The target is the nucleoid-associated protein YbaB from Nocardia.

Target sequence: MVTDFAALEADATAQIHRMRRLAEDIAAIKVDHTSDDATVTAVVDGAGRLLDLRLTEGISRLSPTEFDSAVVTAASVAAQRALAVRGGLVEDFNSKVNKQQQGEQ

Starting nanobody (VHH), numbered sequentially along the chain: QVQLQESGGGLVQAGGSLRLSCAGSGRFNINNLIAWFRQAPGKEREFVSSIFLLNNHQVYRDSVKGRFTIARDNAANAVYLQMNSLKPEDTAVYYCAAIDLVTLETYWGQGTQVTVSS

A model of the two together, with the target as the first chain:
Amino acid sequence: MVTDFAALEADATAQIHRMRRLAEDIAAIKVDHTSDDATVTAVVDGAGRLLDLRLTEGISRLSPTEFDSAVVTAASVAAQRALAVRGGLVEDFNSKVNKQQQGEQ
Amino acid sequence: QVQLQESGGGLVQAGGSLRLSCAGSGRFNINNLIAWFRQAPGKEREFVSSIFLLNNHQVYRDSVKGRFTIARDNAANAVYLQMNSLKPEDTAVYYCAAIDLVTLETYWGQGTQVTVSS
């Protein structure tokens, strides 16, 4: 039990700092994925939102079905990878918070 | 459901111009990649041009670079393909496709005929 007001205030300030760092790390996530034939690259942020889609001239050799598949796969794989990176950051943060709450015991 | 409608096709003399338009039943959004394909008789459908609406990044097939321009028409809520210096080789049915990169769904139009006479 903490009865020292200054210690409670310092703990709250430290937690705000950790939350801000997590938010900054998530905001800095950028992940790309390039299709197997190197014709499409998708770039996504930490929320999996598309930031950029780059097509090379090689796209002109694709059938309509191959074009659709290359674009959709590049976007979906990039998003999956970005969300995995974010998940790791959140898990690391939660591990530190849980350790703090348990014990500093 | 998004439905696409192409318009602007027709018959034109070689060296002439046409402007094709692609409009959706709803408004296009920044997450859409809009592409034009074409299919000549006896051939497979081939890529012509695309525009990614988030950043207006355009791609062109080599054989149409400098002659065709793809752009968004904000006033009409459409994407157009301006085709200049047309050649008989450009004769085809032109199809519009839209890929929504949030839903990952693709929609096709019915096509519009472009015929370039010598």
């Amino acid at each position: 039990m903490v009865t020292d007001f200054a210690a409670l205030e310092a703990d709250a300030t430290a937690q705000i700092h950790r939350m801000r760092r997590l938010a900054e790390d998530i905001a800095a996530i950028k992940v790309d994925h390039t299709s197997d034939d190197a014709t499409v690259t998708a770039v996504v942020d930490g929320a999996g939102r598309l930031l950029d889609l780059r097509l090379t001239e090689g796209i002109s050799r694709l059938s309509p079905t191959e074009f659709d598949s290359a674009v959709v796969t590049a976007a979906s794989v990039a998003a999956q990878r970005a969300l995995a990176v974010r998940g790791g950051l959140v898990e690391d943060f939660n591990s530190k918070v849980n350790k703090q709450q348990q014990g500093e015991q | 459901q998004v439905q696409l409608q192409e318009s602007g096709g027709g018959l034109v003399q070689a060296g002439g111009s046409l402007r094709l338009s692609c409009a959706g039943s709803g408004r296009f959004n920044i997450n859409n990649l809009i592409a034009w394909f074409r299919q000549a008789p006896g051939k497979e459908r081939e890529f012509v041009s695309s525009i990614f609406l988030l950043n207006n990044h355009q791609v062109y097939r080599d054989s149409v670079k400098g002659r065709f321009t793809i752009a968004r028409d904000n006033a009409a809520n459409a994407v157009y393909l301006q085709m200049n210096s047309l050649k008989p080789e450009d004769t085809a049915v032109y199809y519009c496709a839209a890929i929504d990169l949030v839903t990952l769904e693709t929609y096709w139009g019915q096509g519009t005929q472009v015929t370039v006479s010598s």

All structures here are computed, and every effect on binding is a prediction drawn from them rather than a measurement.

## Trial 1: position 52

The first replacement is F to L at position 52, in the binder's CDR2, where the ring lies against target L50, D52 and L53. As a result, predicted affinity toward the target drops. Leucine reaches the same three residues, so the difference may lie in the broader, flatter surface that the ring offers them. The starting design remains the parent sequence.

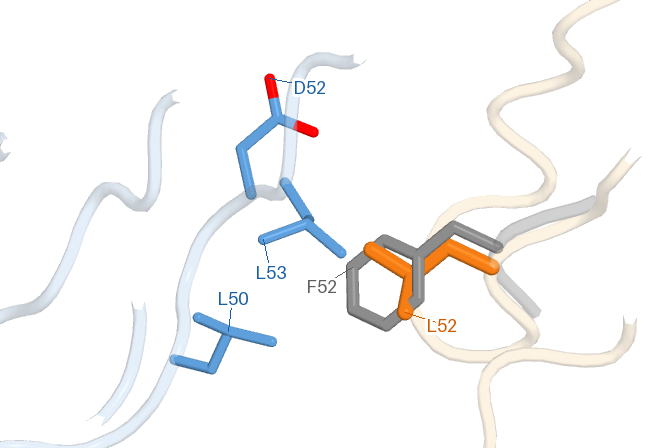
F to L at binder position 52, with the old side chain in gray, the new one in orange, and target L50, D52 and L53 in blue. In every panel, a dashed line is a polar contact in that particular model; the description keeps to bonds found in a majority of the models.

## Trial 2: position 104

This trial changes L to V at position 104, a CDR3 residue that touches target V72. The variant is predicted to bind less avidly than the parent sequence and is set aside. It cannot be placed reliably on the target, so its contacts are unknown, but valine may be too short to reach V72.

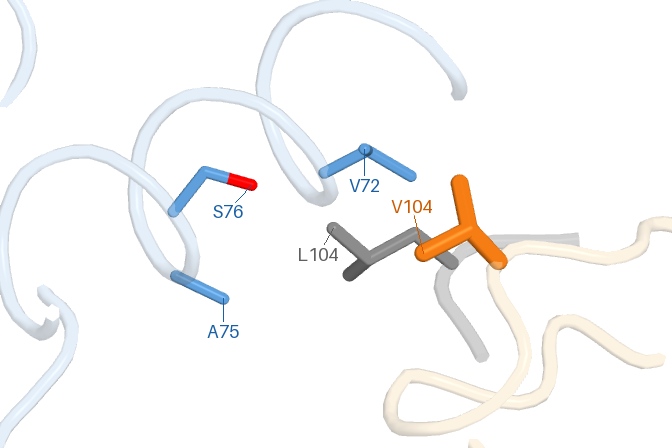
L to V at binder position 104, with target V72, A75 and S76.

## Trial 3: position 59

Binder V59, in CDR2, rests on target L55. Given V to S at position 59, the model expects diminished binding, and valine stays. Serine still meets L55, but a small polar side chain probably covers that leucine less well than a nonpolar one does.

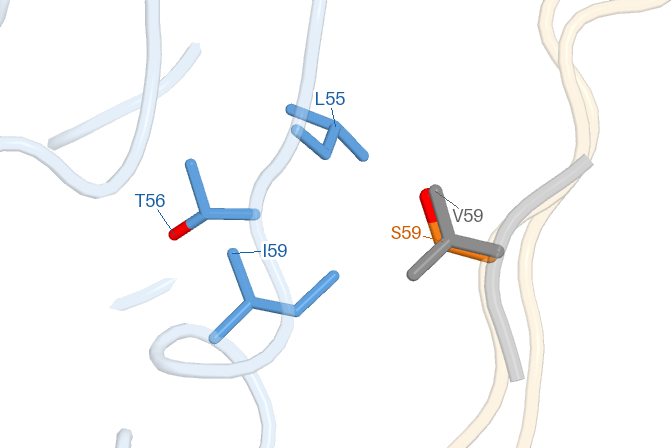
V to S at binder position 59, with target L55, T56 and I59.

## Trial 4: position 35

The replacement is A to V at position 35, in CDR1, where the alanine methyl touches target F67. It brings a large loss of predicted affinity and is not kept. No dependable pose emerges for the variant. One possibility is that the space beside F67 cannot take two more methyl groups.

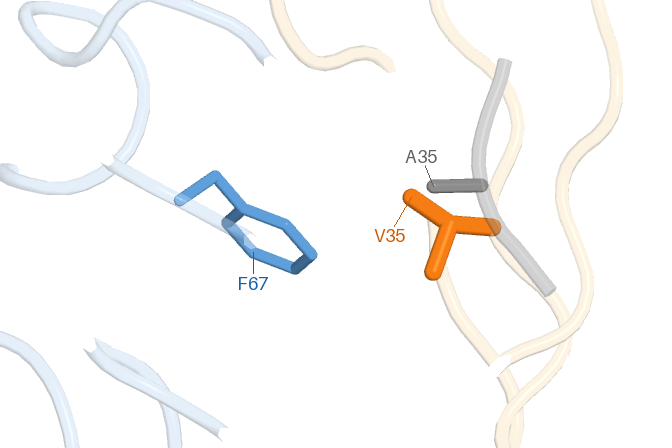
A to V at binder position 35, beside target F67.

## Trial 5: position 99

In CDR3, binder I99 lies against target F67 and V71. With I to K at position 99, the binder is expected to hold the target far less avidly than the parent sequence, so isoleucine stays. The variant's placement is uncertain, but putting a charge against two hydrophobic helix residues would likely be costly, since lysine must shed water to sit there.

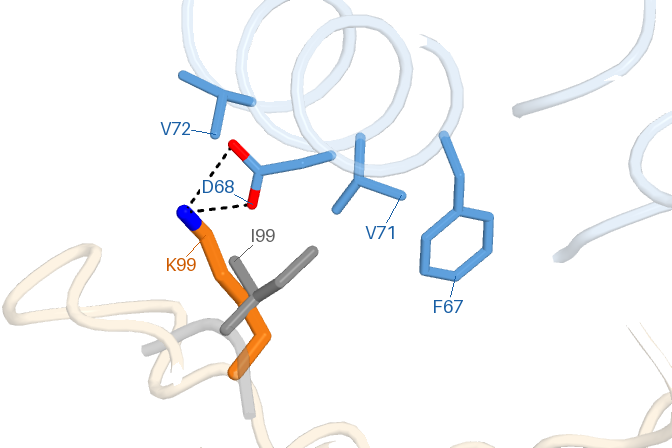
I to K at binder position 99, with target F67, D68, V71 and V72.

## Trial 6: position 33

Binder L33, in CDR1, spans target L53 on a strand and F67 and V71 on a helix. Given L to Q at position 33, the model expects greatly diminished binding, and the parent sequence stands. There is no trustworthy complex to inspect. The glutamine amide would probably find little to hydrogen-bond with in this oily patch.

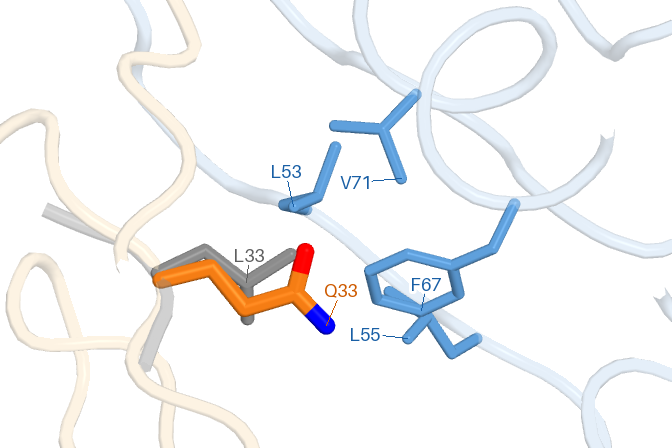
L to Q at binder position 33, laid onto the parent's pose, with target L53, L55, F67 and V71.

## Trial 7: position 59

This trial changes V to F at position 59, where valine touches only target L55. As a result, the binder gains predicted affinity, and the variant becomes the parent sequence.

The ring keeps L55 and extends across target T56, E57 and I59. Nearby, binder F47 picks up target L55, binder N55 hydrogen-bonds to the backbone of target L51, and binder H57 hydrogen-bonds to target D52. In exchange, F47 leaves target S60, and binder K65 loses its salt bridge with target E57. The wider coverage and new hydrogen bonds appear to outweigh those losses.

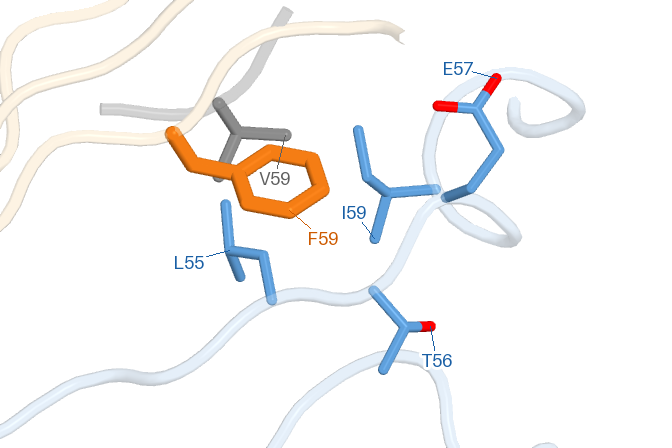
V to F at binder position 59, with target L55, T56, E57 and I59.

## Trial 8: position 57

Binder H57, in CDR2, hydrogen-bonds to target D52 and the backbone of target L53, and leans on target R54. The binder with H to V at position 57 is predicted to bind less avidly than the parent sequence, so histidine stays. Valine makes no lasting contact with the target. Binder F47 also loses target L55, and binder N55 loses its bond to the target L51 backbone. Histidine's polar ring likely helps hold CDR2 along this strand.

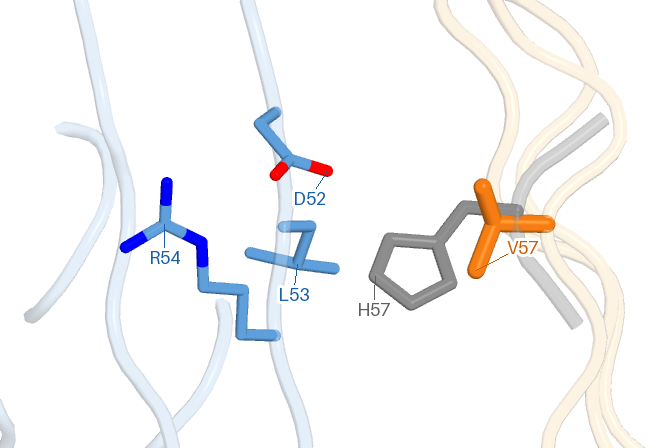
H to V at binder position 57, with target D52, L53 and R54.

## Trial 9: position 101

Binder L101, in CDR3, touches target L50 in the parent sequence. Given L to I at position 101, the model expects sharply diminished binding, and the replacement is dropped. Isoleucine keeps L50 and adds target L53, so the contacts do not explain the result. Branching next to the backbone may sit poorly at this point in the loop.

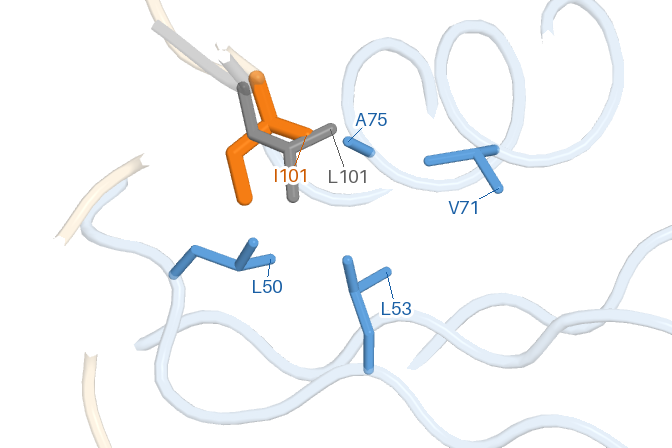
L to I at binder position 101, with target L50, L53, V71 and A75.

## Trial 10: position 33

The replacement is L to N at position 33, where leucine contacts target L53, F67 and V71. Predicted affinity falls steeply, and leucine is retained. The model does not settle on a binding pose. Asparagine is close to leucine in size and shape, which points to polarity as the likely problem, as with glutamine.

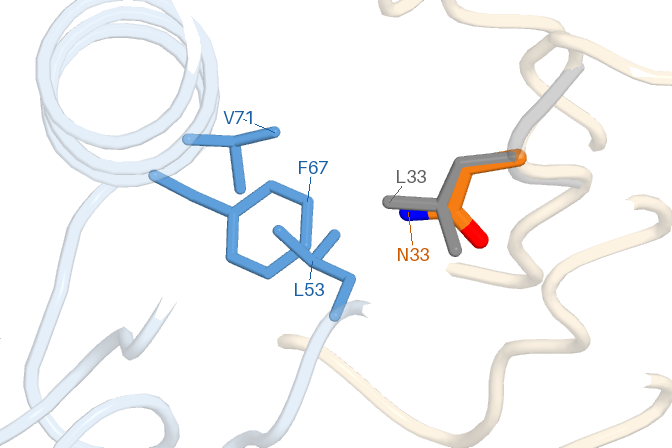
L to N at binder position 33, laid onto the parent's pose, with target L53, F67 and V71.

## Trial 11: position 55

In CDR2, binder N55 hydrogen-bonds to target D52 and to the backbone of target L51. With N to M at position 55, the binder is expected to bind less avidly than the parent sequence, which is kept. Methionine touches D52 but makes neither bond, and binder F47 loses contact with target L55. This part of the strand seems to need a hydrogen-bonding partner more than nonpolar bulk.

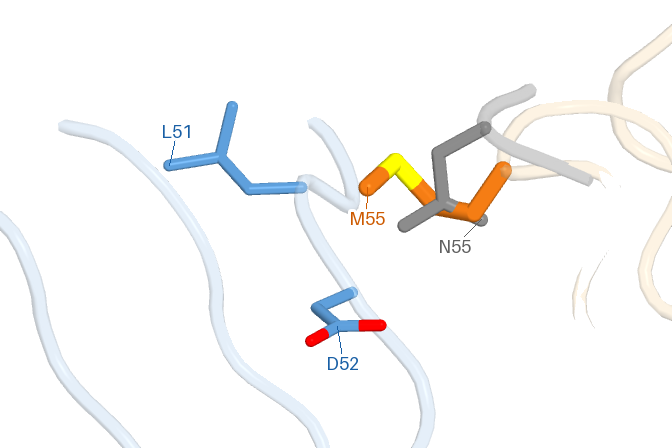
N to M at binder position 55, with target L51 and D52.

## Trial 12: position 33

This trial changes L to W at position 33, again the leucine that meets target L53, F67 and V71. The model expects much weaker binding, and the parent sequence is unchanged. The variant's position on the target is unresolved. Tryptophan is largely nonpolar, so the likelier trouble is that its double ring is too big for the space.

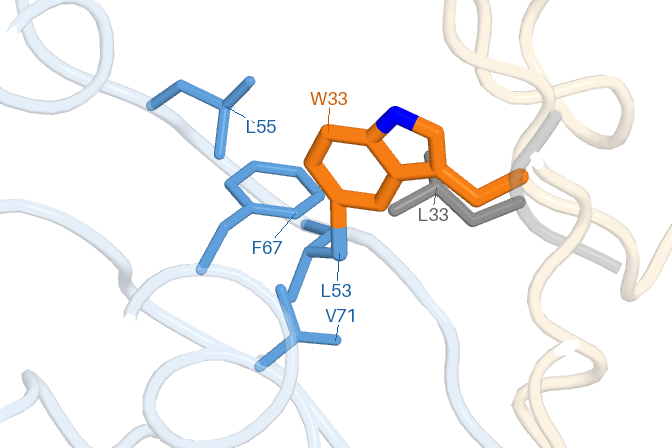
L to W at binder position 33, with target L53, L55, F67 and V71.

## Trial 13: position 99

In the current parent sequence, binder I99 touches only target F67. As a result of I to Y at position 99, predicted affinity declines, and the replacement is not kept. Tyrosine holds on to F67 and also reaches target D68, while binder H57 loses its bond to the target L53 backbone. The ring may suit this surface better than lysine's charge does, yet be bulky enough to shift the binder.

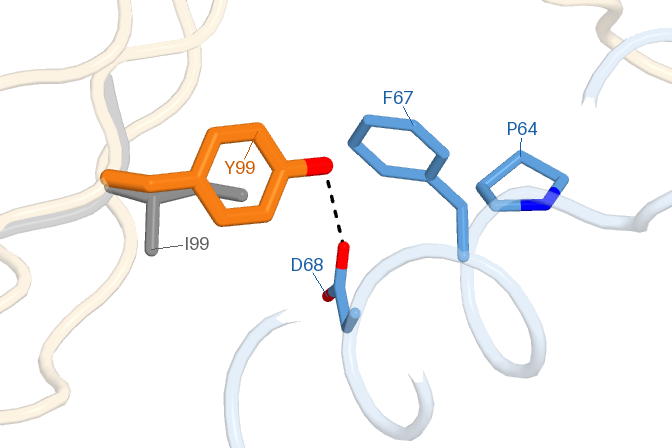
I to Y at binder position 99, with target P64, F67 and D68.

## Trial 14: position 50

Binder S50, in CDR2, only grazes target L55. The binder with S to G at position 50 is predicted to bind far less avidly than the parent sequence, so serine stays. No reliable pose is found, and so faint a contact does not account for so large an effect. Glycine may loosen the binder's own backbone at the base of CDR2.

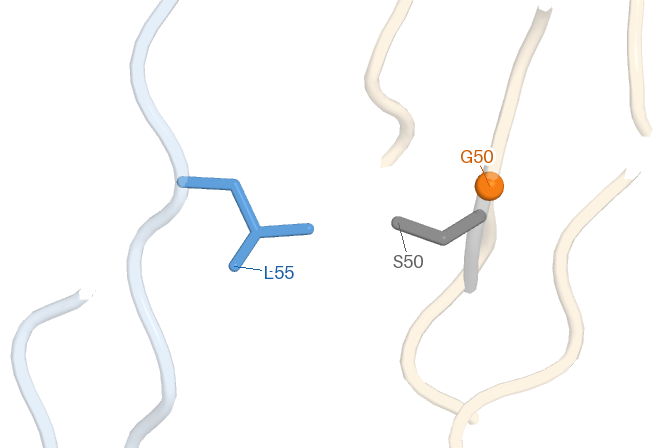
S to G at binder position 50, beside target L55.

## Trial 15: position 59

The replacement is F to Y at position 59, adding a hydroxyl to the ring that covers target L55, T56, E57 and I59. Given this change, the model expects greatly diminished binding, and phenylalanine is retained.

Tyrosine still lies on L55, T56 and I59, and it hydrogen-bonds to the E57 side chain and the backbones of T56 and E57. Binder H57 loses contact with target R54. These contacts do not readily explain the drop. The new bonds may fail to repay the cost of taking the hydroxyl out of water.

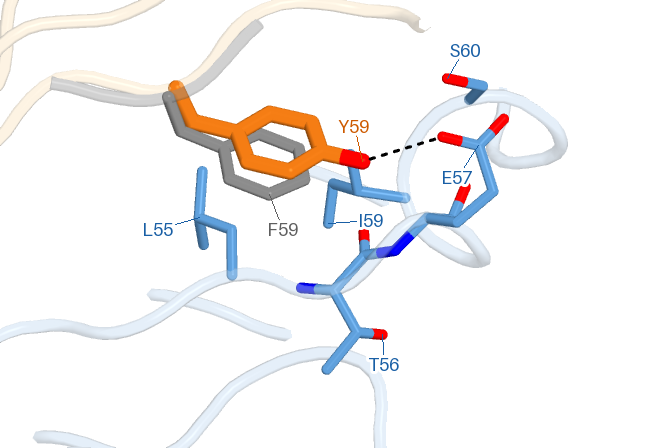
F to Y at binder position 59, with target L55, T56, E57, I59 and S60.

## Trial 16: position 54

This trial changes L to R at position 54 of the binder, a CDR2 residue that rests against target L51. Predicted affinity rises as a result, and the arginine joins F59 in the parent sequence. It forms a hydrogen bond to the backbone of target L50. A long polar side chain plausibly suits this spot, where a target loop runs into the strand and offers a backbone partner that leucine's side chain cannot use.

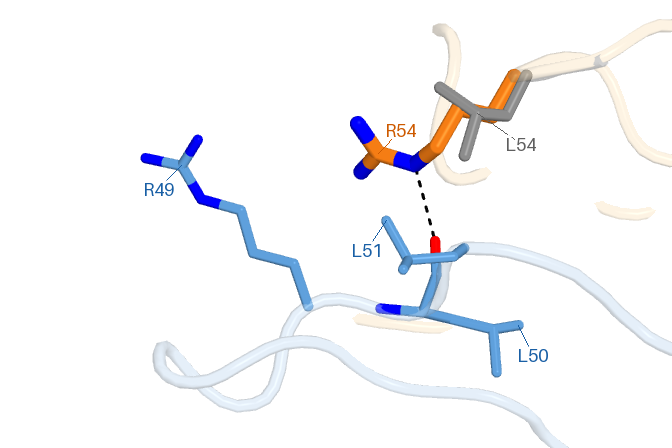
L to R at binder position 54, with target R49, L50 and L51.

## Trial 17: position 101

Binder L101 still touches only target L50. With L to F at position 101, the binder is expected to bind more avidly than the parent sequence, and the replacement is carried forward. The ring keeps L50 and reaches target V71, V72 and A75 on the helix. Binder F52 gains target L51, while binder L33 gives up target V71 and binder I99 gives up target F67. The benefit probably comes from one side chain bridging loop and helix, which neither leucine nor isoleucine does here.

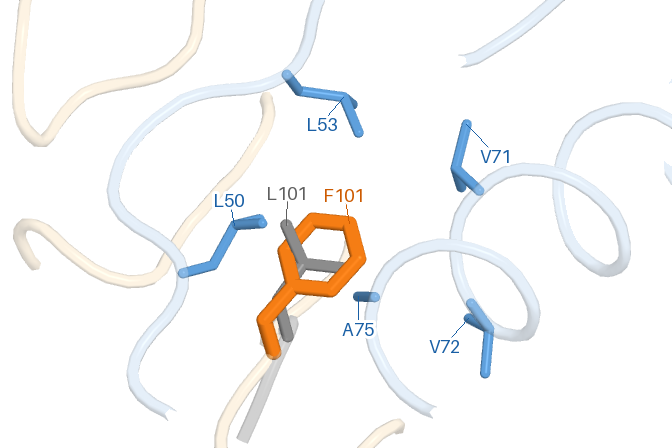
L to F at binder position 101, with target L50, L53, V71, V72 and A75.

## Trial 18: position 33

Binder L33 now contacts target L53 and F67. Given L to I at position 33, the model expects diminished binding, and leucine stays. Isoleucine keeps L53 but no longer reaches F67. The penalty is milder than for glutamine, asparagine or tryptophan, which suggests that a midsized nonpolar residue meets much of the need and leucine's shape supplies the rest.

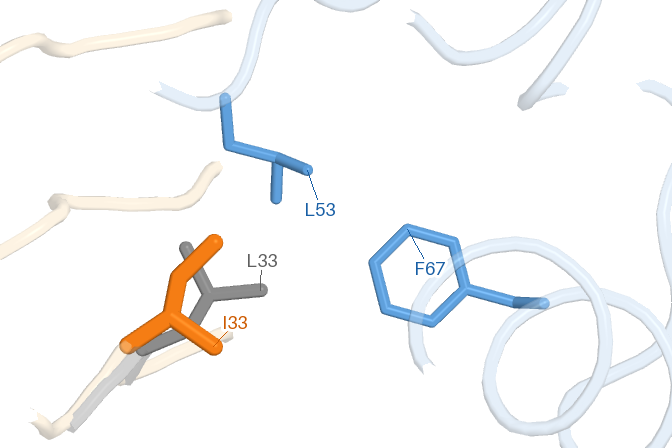
L to I at binder position 33, with target L53 and F67.

## The resulting design

The best design is the one from trial 17, carrying V to F at position 59, L to R at position 54 and L to F at position 101. It is predicted to bind far better than the starting nanobody, and its interface is modelled with confidence.

Final sequence: QVQLQESGGGLVQAGGSLRLSCAGSGRFNINNLIAWFRQAPGKEREFVSSIFLRNNHQFYRDSVKGRFTIARDNAANAVYLQMNSLKPEDTAVYYCAAIDFVTLETYWGQGTQVTVSS

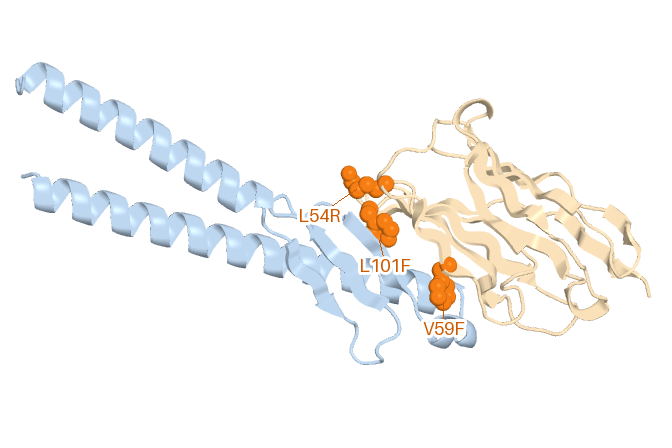
The whole final complex, with the target in pale blue, the binder in pale orange and the side chains that differ from the start as orange spheres.

## What this target wants from a binder

The predictions favor well-fitted nonpolar side chains over the target's hydrophobic strand and helix surface. Phenylalanine at binder position 59 covers target L55, T56 and I59, and phenylalanine at 101 links target L50 to V71, V72 and A75. Leucine is the best residue tried at 33, between target L53 and F67, and phenylalanine is preferred to leucine at 52. Binder framework residues F37, R45, F47 and W108 together cover target P64 and F67, and binder T106 hydrogen-bonds to target D68, though no trial tests these positions.

Along target residues 50 to 53, the predictions favor hydrogen-bonding partners in CDR2: arginine at binder position 54, asparagine at 55 and histidine at 57. All three engage the target's backbone, and the latter two also bond to target D52.

The predictions argue against polar or oversized residues at binder position 33, lysine or tyrosine at 99, serine or tyrosine at 59, and nonpolar replacements at 55 and 57. Binder A35, S50, I99 and L104 are best left as they are on this evidence, although none is a main contact in the final model. Even conservative replacements call for care, since isoleucine for leucine at 101 and tyrosine for phenylalanine at 59 both add modelled interactions while sharply lowering predicted affinity.